The target is a bacterial flavin reductase like domain-containing protein.

Target sequence: MHKTIEPKIFYFGTPVVLISTLNENGTPNLAPMSSAWWLNQSCMLGMSENSQTVTNLIRERECVLNLPSAALVCSVDKLALTTGKRHILEEKRNMGYEYVEDKFNRANLTAGFAQLVKAPVVNECLVQLEAIVKNIHSFDEPSAIKAIEMKIIKTHIDESILVKGKKNYIDPEKWKPLIMNFCDFFSLGGKIHPSRLAKPFISQYDND

Starting antibody Fv, numbered sequentially along each chain: VH: QVQLQQSGAELVKPGASVKLSCKASGYEFDDYWMNWVRQRPEQGLEWIGWIYPNNGETQYNEKFKGKATLTTDTSSSTAYMQLSRLTSEDSAVYFCARNLASSAFDYWGQGTLVTVSA VL: DIVMTQSPATLSVTPGDRVSLSCRASQSSRNYLHWYQQKSHESPRLLIKYDSRLESGIPSRFSGSGSGSDFTLSINSVEPEDVGVYYCQNNKGLRVTFGAGTKLELK

Predicted starting complex, target first:
């Protein structure tokens, strides 16, 4: 029997993203989020304009989108309720946010050099996506939310999750993303069925 | 395989206008900013401005506002710079070069010589 | 706009010398500083990006160092083909400025 309810969040099994950006003084910032979706070579991010990440994206027009595996859950959770903004808005302070200058150290993660952008990669993330800002849109006005259109310009994948002998094919049984499911972190369960909906895309990759 | 191919040399009279082109190949034209740079004889490099083909956004060096106008044609992957009211001070080689926002200029065109003489 | 000051204007060297070219920015410019080489009658060529990162395909005798507002391009052992003009570039704030250049020439 279905019931009508009013949930406060709509995370029904979304992958976690660690967004790395550069602060104006050249030091790195790192923040977790799950309000992202993907189509083609693009990603749409939903984020508060009051975050340090959005401030950096507006200024620098670039970032790295790092996808943590489920094994990184403890590192990701150490970033919970942290901000790279020294001045914390009252609403964030009421939620328990604290200023952290060195997010990488807080999370026990290491920064590495990206190929094209100046924002760092997270070395421990098996998927690292260098991205540029294409457009920034107001979202859900009058809320202070921005919808940020990103273009993926370079994709770095750890060889441990690639299909052996295939250039551009990720093995979905080896990639174990960290998932935000409502209020908790999850890993993927096992594969339960092949997908006919993906068949045209699989044929495209096989030619590579 | 990234290539920026610029239009050929121009010989023009003072007061005229000229439109230079920079045709890009080997990459997604809309993803990269296109910059224009002037180099007068025996002189250094002067940034003129950039255009972002994705949305037509531009930024200019104040010295070149009113002198240079940057446009693109995304269907042909070509950037253009129009120089107006030419004087002898505008005689120079003009380069196009691409970057990603604040990144370095990793690829440059071969340059276009503009000569302004009576 | 950030003013870039390069010194010296000209540097005369012998092959095998270690040389250093200076670039000073009028504002702190960490991660915004790039270096180019321009040989006679050629387009500039990117050498160093983001202060100190060597561009792919550039010989390892080139290196960049510095942070804040003072930056150095070093050539460990100059080769004859290194003759040319070297420019530093700042693009902080999506606005681009070049230094006046340092001419490297053989004695």
């Amino acid at each position: 029997m279905h019931k009508t309810i009013e949930p406060k969040i709509f995370y029904f099994g979304t992958p976690v993203v660690l967004i790395s950006t550069l602060n104006e003084n050249g030091t790195p910032n790192l923040a977790p989020m799950s309000s992202a979706w993907w189509l083609n070579q693009s990603c749409m991010l939903g984020m508060s304009e009051n975050s340090q990440t959005v401030t950096n994206l507006i200024r620098e027009r670039e970032c790295v989108l790092n996808l943590p595996s489920a094994a990184l859950v403890c590192s990701v959770d150490k970033l919970a309720l942290t901000t790279g903004k020294r001045h914390i808005l009252e609403e964030k302070r009421n939620m328990g946010y604290e200023y952290v200058e060195d997010k990488f150290n807080r999370a026990n993660l290491t920064a590495g050099f990206a190929q094209l952008v100046k924002a760092p990669v997270v070395n421990e993330c098996l998927v690292q996506l260098e991205a540029i800002v294409k457009n920034i849109h107001s979202f859900d006005e009058p809320s202070a939310i921005k919808a940020i259109e990103m273009k993926i310009i370079k994709t770095h994948i750890d060889e441990s999750i690639l299909v052996k002998g295939k250039k551009n094919y990720i093995d979905p049984e080896k990639w174990k993303p960290l998932i935000m499911n409502f209020c908790d972190f999850f890993s993927l369960g096992g594969k339960i069925h092949p997908s006919r909906l993906a068949k045209p895309f699989i044929s495209q990759y096989d030619n590579d | 395989q990234v290539q920026l191919q610029q239009s050929g040399a121009e010989l023009v009279k003072p007061g005229a206008s000229v439109k230079l082109s920079c045709k890009a190949s080997g990459y997604e034209f809309d993803d990269y900013w296109m910059n224009w740079v002037r180099q007068r004889p025996e002189q250094g490099l002067e940034w003129i401005g950039w255009i972002y083909p994705n949305n037509g956004e531009t930024q200019y060096n104040e010295k070149f506002k009113g002198k240079a106008t940057l446009t693109t044609d995304t269907s042909s992957s070509t950037a253009y710079m129009q120089l107006s009211r030419l004087t002898s001070e505008d005689s120079a080689v003009y380069f196009c070069a691409r970057n990603l926002a604040s990144s370095a200029f990793d690829y440059w065109g071969q340059g276009t010589l503009v000569t302004v003489s009576a | 706009d950030i003013v870039m000051t390069q010194s010296p204007a000209t540097l005369s060297v012998t092959p095998g010398d270690r040389v250093s070219l200076s670039c000073r920015a009028s504002q702190s410019s960490r991660n915004y500083l790039h270096w180019y080489q321009q040989k006679s009658h050629e387009s500039p060529r990117l050498l160093i990006k983001y202060d100190s990162r060597l561009e792919s395909g550039i010989p390892s005798r080139f290196s960049g160092s510095g942070s804040g507002s003072d930056f150095t391009l070093s050539i460990n052992s100059v080769e004859p083909e290194d003759v040319g003009v070297y420019y530093c570039q700042n693009n902080k704030g999506l606005r681009v400025t070049f230094g006046a250049g340092t001419k490297l020439e053989l004695k």

All structures here are modeled, and every binding effect is a prediction drawn from them, not a measurement.

## Mutant 1

Heavy-chain L100G + light-chain Y50L gives a large predicted loss against the starting design, our first reference. L100, in CDR-H3, lies against target L116, I132 and I153, a hydrophobic patch that glycine cannot cover. Y50, in CDR-L2, contacts target V117 and K118 and hydrogen-bonds to the L116 backbone. The mutant has no reliable binding geometry, so its contacts cannot be read.

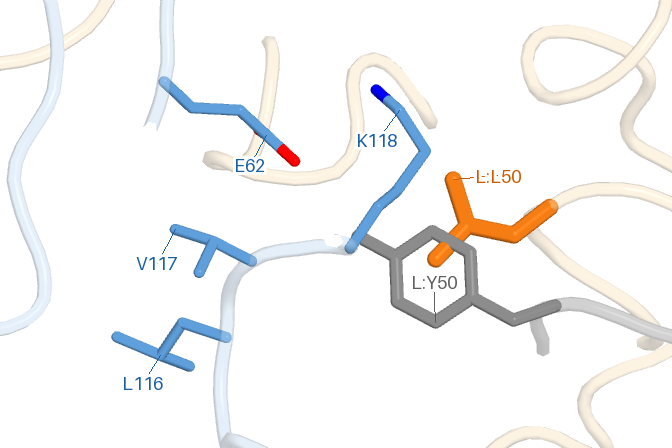
Light-chain Y50L near target L116, V117 and K118, with the old side chain gray, the new one orange and target residues blue. The close-ups each come from a single predicted structure, whose polar contacts are dashed; the text counts only contacts that most of the models share.

## Mutant 2

Heavy-chain E57Q + L100M + S103K falls far behind in the prediction. Glutamine removes the charge behind E57's salt bridge to target R61, methionine replaces a branched side chain with a flexible one, and lysine adds bulk where S103 grazes target L116. The placement is uncertain, and any of the three could be responsible.

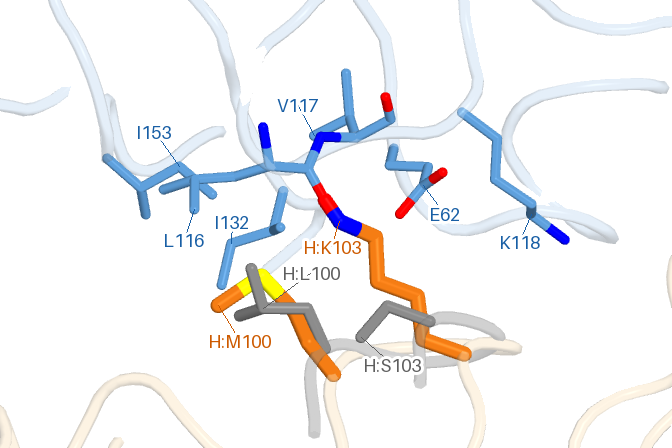
Heavy-chain L100M + S103K near target L116, I132 and I153.

## Mutant 3

Heavy-chain D31N + light-chain Y50F is predicted to be beneficial and becomes the reference. In CDR-H1, D31 forms salt bridges with target K134 and K151, whereas N31 makes a hydrogen bond to K134. F50 still rests on target V117 and K118 but lacks the hydroxyl and loses the backbone bond. These contacts do not explain the gain, though they suggest the lost interactions are dispensable.

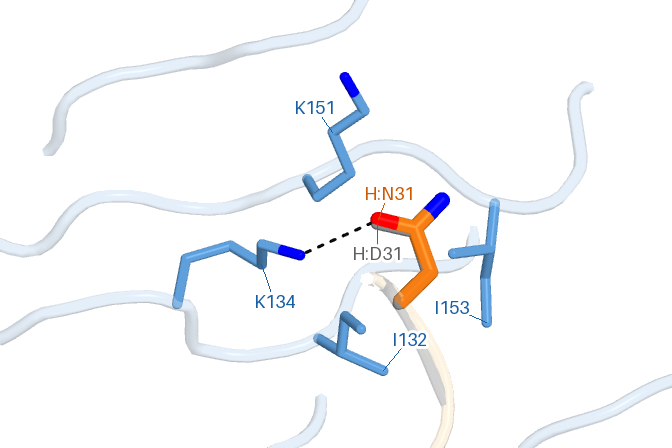
Heavy-chain D31N near target I132, K134 and K151.

## Mutant 4

Heavy-chain D30Q + Y52K is predicted to weaken binding sharply. In the reference, D30 makes a backbone hydrogen bond with target K134, and Y52, in CDR-H2, bonds to the V133 backbone on the same strand. No dependable pose emerges. Removing an acid and adding a base may be unfavorable so near target K134 and R61.

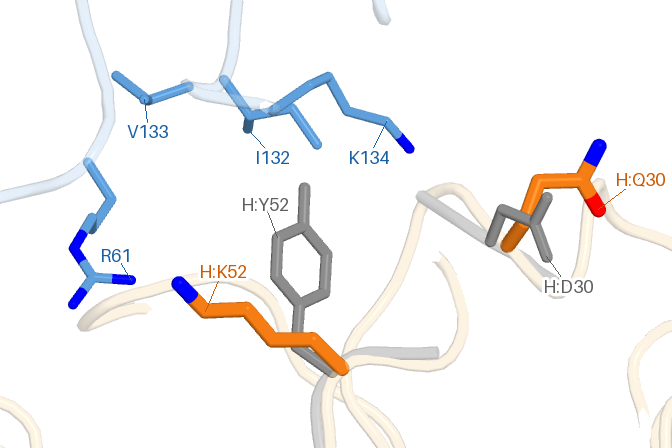
Heavy-chain D30Q + Y52K laid onto the reference pose, near target R61, V133 and K134.

## Mutant 5

Heavy-chain Y32M + light-chain K49H + R53W underperforms badly in silico. Heavy-chain Y32 only brushes target L116. Light-chain K49, a framework residue, and R53 bond to the backbone of target Q115 and A114, respectively, and R53 also leans on F113. Rings may not reproduce the reach of these flexible donors, but the model is too uncertain to tell.

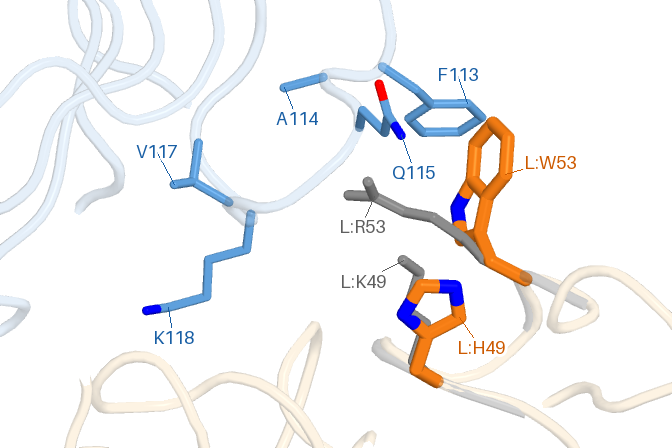
Light-chain K49H + R53W laid onto the reference pose, near target F113, A114 and Q115.

## Mutant 6

A large predicted loss follows heavy-chain Y52I + L100M + light-chain K49R, again without a trustworthy pose. Isoleucine has no hydroxyl to offer the target V133 backbone, and methionine reshapes the contact with I132 and I153. Arginine keeps the charge of K49, so the heavy-chain substitutions are the likelier causes, although neither is isolated.

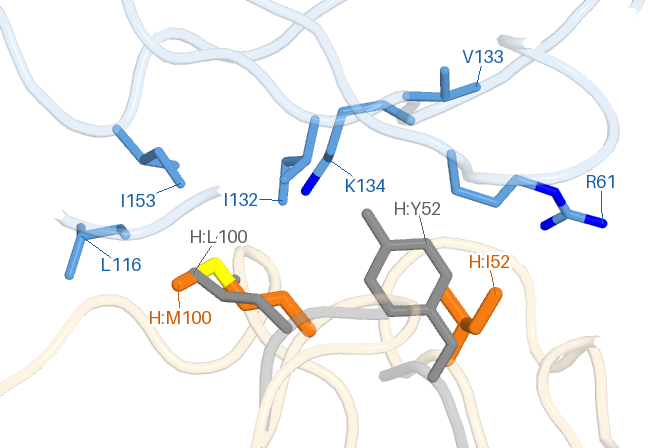
Heavy-chain Y52I + L100M near target V133, I132 and I153.

## Mutant 7

Light-chain F50M + K92R comes out far behind in the prediction. M50 keeps the contact with target K118 but loses V117. In CDR-L3, R92 turns a marginal contact with target E24 into a salt bridge. Meanwhile, heavy-chain D30 and N31 lose their bonds to target K134, and light-chain K49 its bond to Q115. The new ion pair apparently cannot offset these losses.

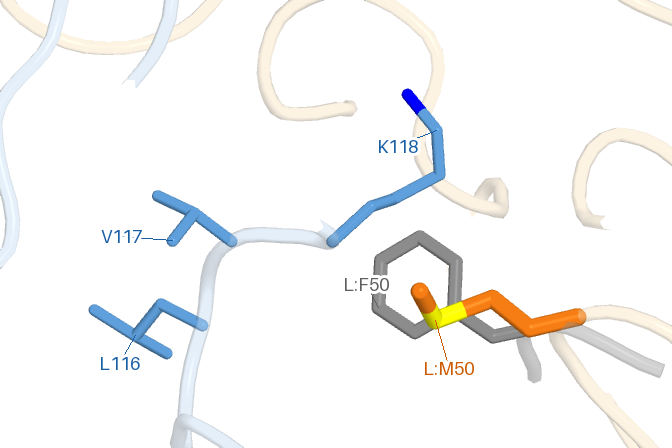
Light-chain F50M near target L116, V117 and K118.

## Mutant 8

Heavy-chain Y52A + light-chain R53K is predicted to be strongly deleterious. Alanine removes both the ring and the hydroxyl beside target V133, while lysine preserves the positive charge near F113 and A114. The model finds no convincing arrangement. Truncating the tyrosine is the more drastic change and the stronger suspect.

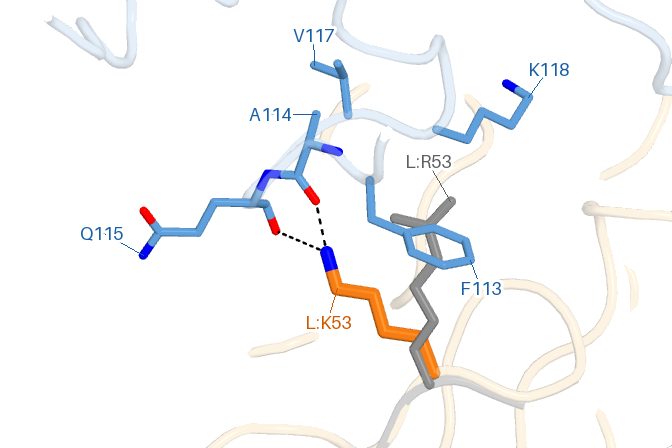
Light-chain R53K near target F113, A114 and Q115.

## Mutant 9

Heavy-chain D30W + Y52H greatly underperforms the reference in silico. Tryptophan puts a bulky ring beside target K134. Histidine is aromatic and can hydrogen-bond, but it is shorter than tyrosine and may not reach the V133 backbone. With the pose unresolved, both explanations remain tentative.

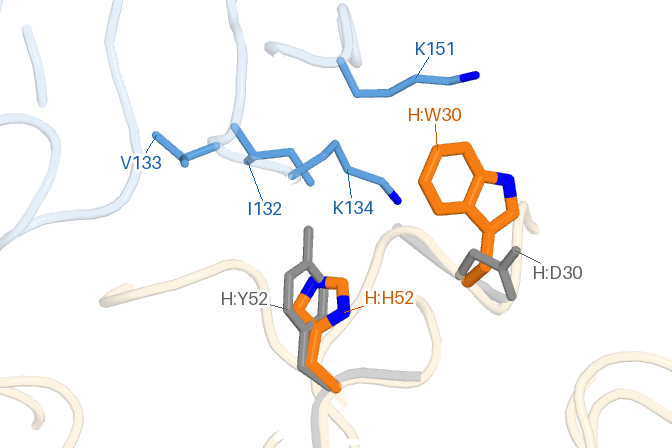
Heavy-chain D30W + Y52H laid onto the reference pose, near target V133, K134 and K151.

## Mutant 10

Heavy-chain N31D + light-chain Y32R is predicted to weaken binding substantially. D31 regains its salt bridges to target K134 and K151. In CDR-L1, Y32 hydrogen-bonds to target E60 and lies against E60 and K118. R32 instead pairs with E60 and bonds to the N23 and E24 backbone, but sits close to the positive R59. That repulsion may contribute, as may light-chain N31 losing contact with target L22.

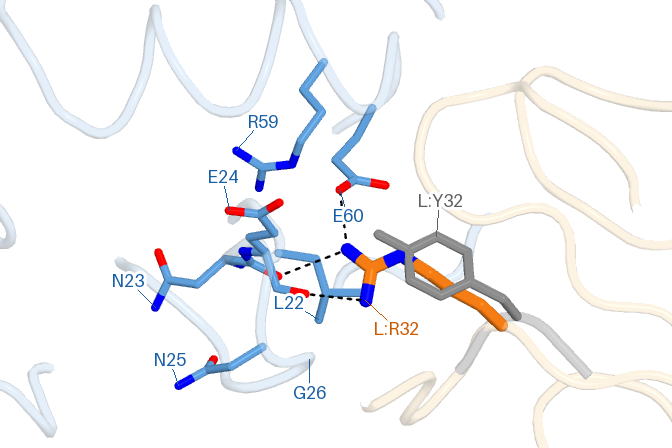
Light-chain Y32R near target N23, E24, R59 and E60.

## Mutant 11

Heavy-chain W33Y + light-chain N31K yields a predicted gain, and both substitutions carry forward. W33 rests against target R61, whereas Y33 hydrogen-bonds to it. Light-chain N31 touches target L22 and bonds to the G26 backbone, while K31 lies against G26 and makes a backbone hydrogen bond with K118.

CDR-H3 adjusts too: A101 gains contact with target R61 and E62, and S102 trades its bond to K118 for one to the E60 backbone. Light-chain K49 loses its bond to target Q115, and Y32 its contact with K118. A better fit around target E60 to E62 may outweigh those losses.

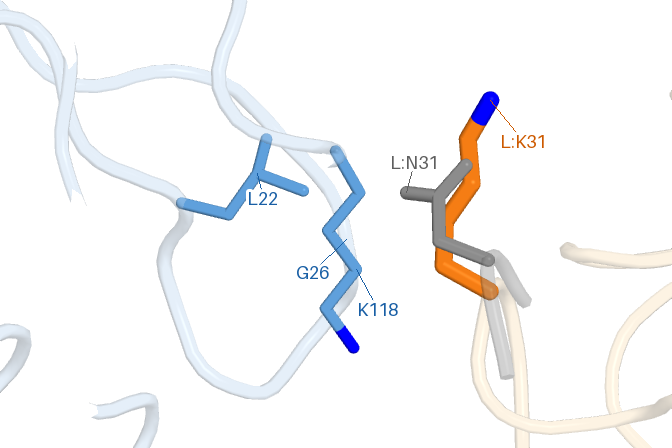
Light-chain N31K near target L22, G26 and K118.

## Mutant 12

Heavy-chain N54Y + light-chain F50V + R53K comes out ahead in the prediction and is the new reference. N54 hydrogen-bonds to both the side chain and backbone of target K134. Y54 gives up those bonds, but lies against K134 and E149 and bonds to E149. Heavy-chain D30 gains a salt bridge to K134, and light-chain K31 now touches target L22.

V50 keeps the contact with target K118, so a ring is not required here. K53 loses arginine's bond to the target A114 backbone and has no lasting contact. The added CDR-H2 coverage plausibly drives the gain, and the tolerance of R53K here points further toward Y52A in mutant 8.

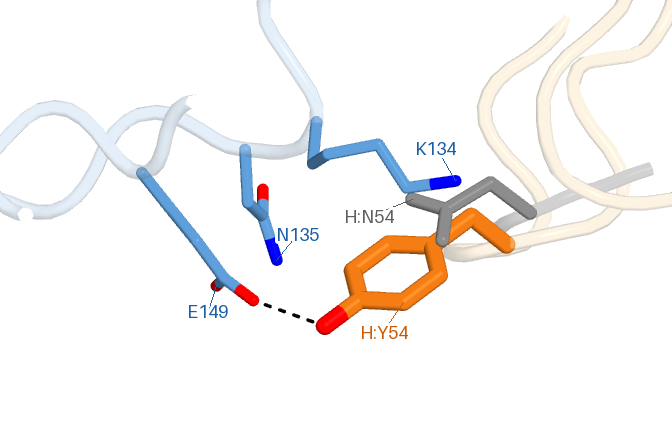
Heavy-chain N54Y near target K134, N135 and E149.

## Mutant 13

Heavy-chain E57Y + light-chain R30Y is predicted to be deleterious. Y30 contacts target G26 much as R30 does. Y57, however, exchanges the salt bridge to target R61 for a glancing contact with N135, and heavy-chain Y52 loses its bond to the V133 backbone. The cost probably lies in CDR-H2, consistent with the loss in mutant 2, which also removes this acid.

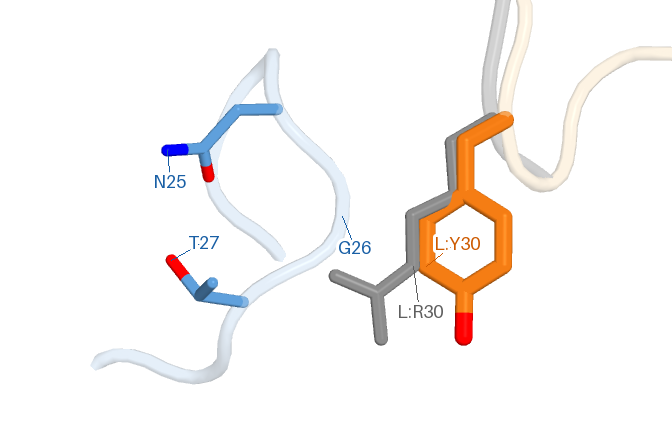
Light-chain R30Y near target N25, G26 and T27.

## Mutant 14

Heavy-chain Y52D + light-chain K31Y brings a large predicted loss. D52 forms a salt bridge with target K134 but loses tyrosine's packing there and its bond to V133. Heavy-chain D30 and N31 shift toward target K151, and Y33 no longer bonds to R61. Light-chain Y31 touches target G26 in place of L22 and K118. Charge complementarity seems a poor replacement for the contacts given up.

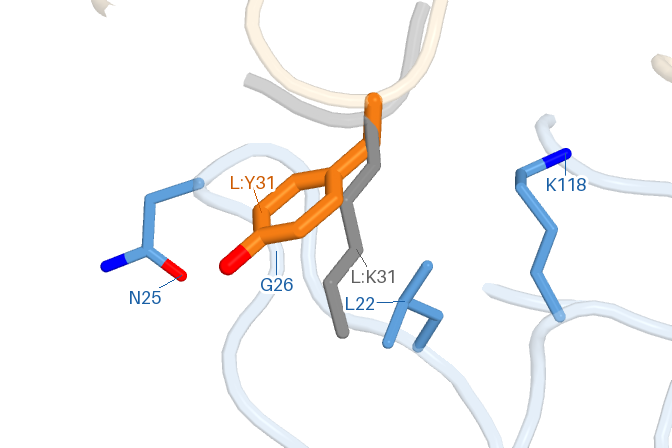
Light-chain K31Y near target L22, G26 and K118.

## What the predictions favor

The best design is mutant 12, which carries heavy-chain D31N + W33Y + N54Y and light-chain N31K + Y50V + R53K. It comes out far ahead of the start in the prediction, with a confidently modeled interface.

Final sequence: VH: QVQLQQSGAELVKPGASVKLSCKASGYEFDNYYMNWVRQRPEQGLEWIGWIYPYNGETQYNEKFKGKATLTTDTSSSTAYMQLSRLTSEDSAVYFCARNLASSAFDYWGQGTLVTVSA VL: DIVMTQSPATLSVTPGDRVSLSCRASQSSRKYLHWYQQKSHESPRLLIKVDSKLESGIPSRFSGSGSGSDFTLSINSVEPEDVGVYYCQNNKGLRVTFGAGTKLELK

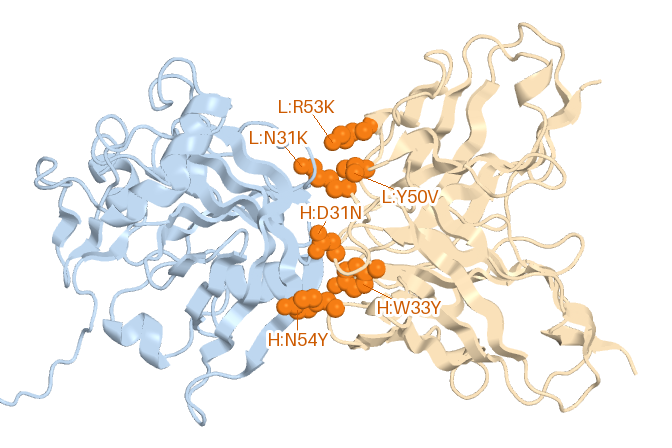
The final complex, with the target pale blue, the binder pale orange and side chains that differ from the start as orange spheres.

Every mutant combines substitutions, so preferences at single positions are inferences. Along the target strand from I132 to N135, the predictions favor tyrosines at heavy-chain 52 and 54, an acid at 30 and neutral amides at 31 and 55. Heavy-chain L100 supplies a branched hydrophobic side chain for target I132 and I153.

Target R61 is best served by an acid at heavy-chain 57 and a tyrosine at 33, with A101 and light-chain L94 packed against it. Target E60 takes hydrogen bonds from the neutral hydroxyls of heavy-chain S102 and light-chain Y32. Lysines at light-chain 31 and 92 suit target L22 and E24, respectively. Beside target K118, light-chain 50 accepts an aromatic ring or valine, though mutants with leucine or methionine fare poorly.

The predictions argue against replacing heavy-chain Y52, L100 or E57, since every mutant that does so falls behind. They also discourage a positive charge beside target R59, and new salt bridges that come at the cost of existing packing and hydrogen bonds.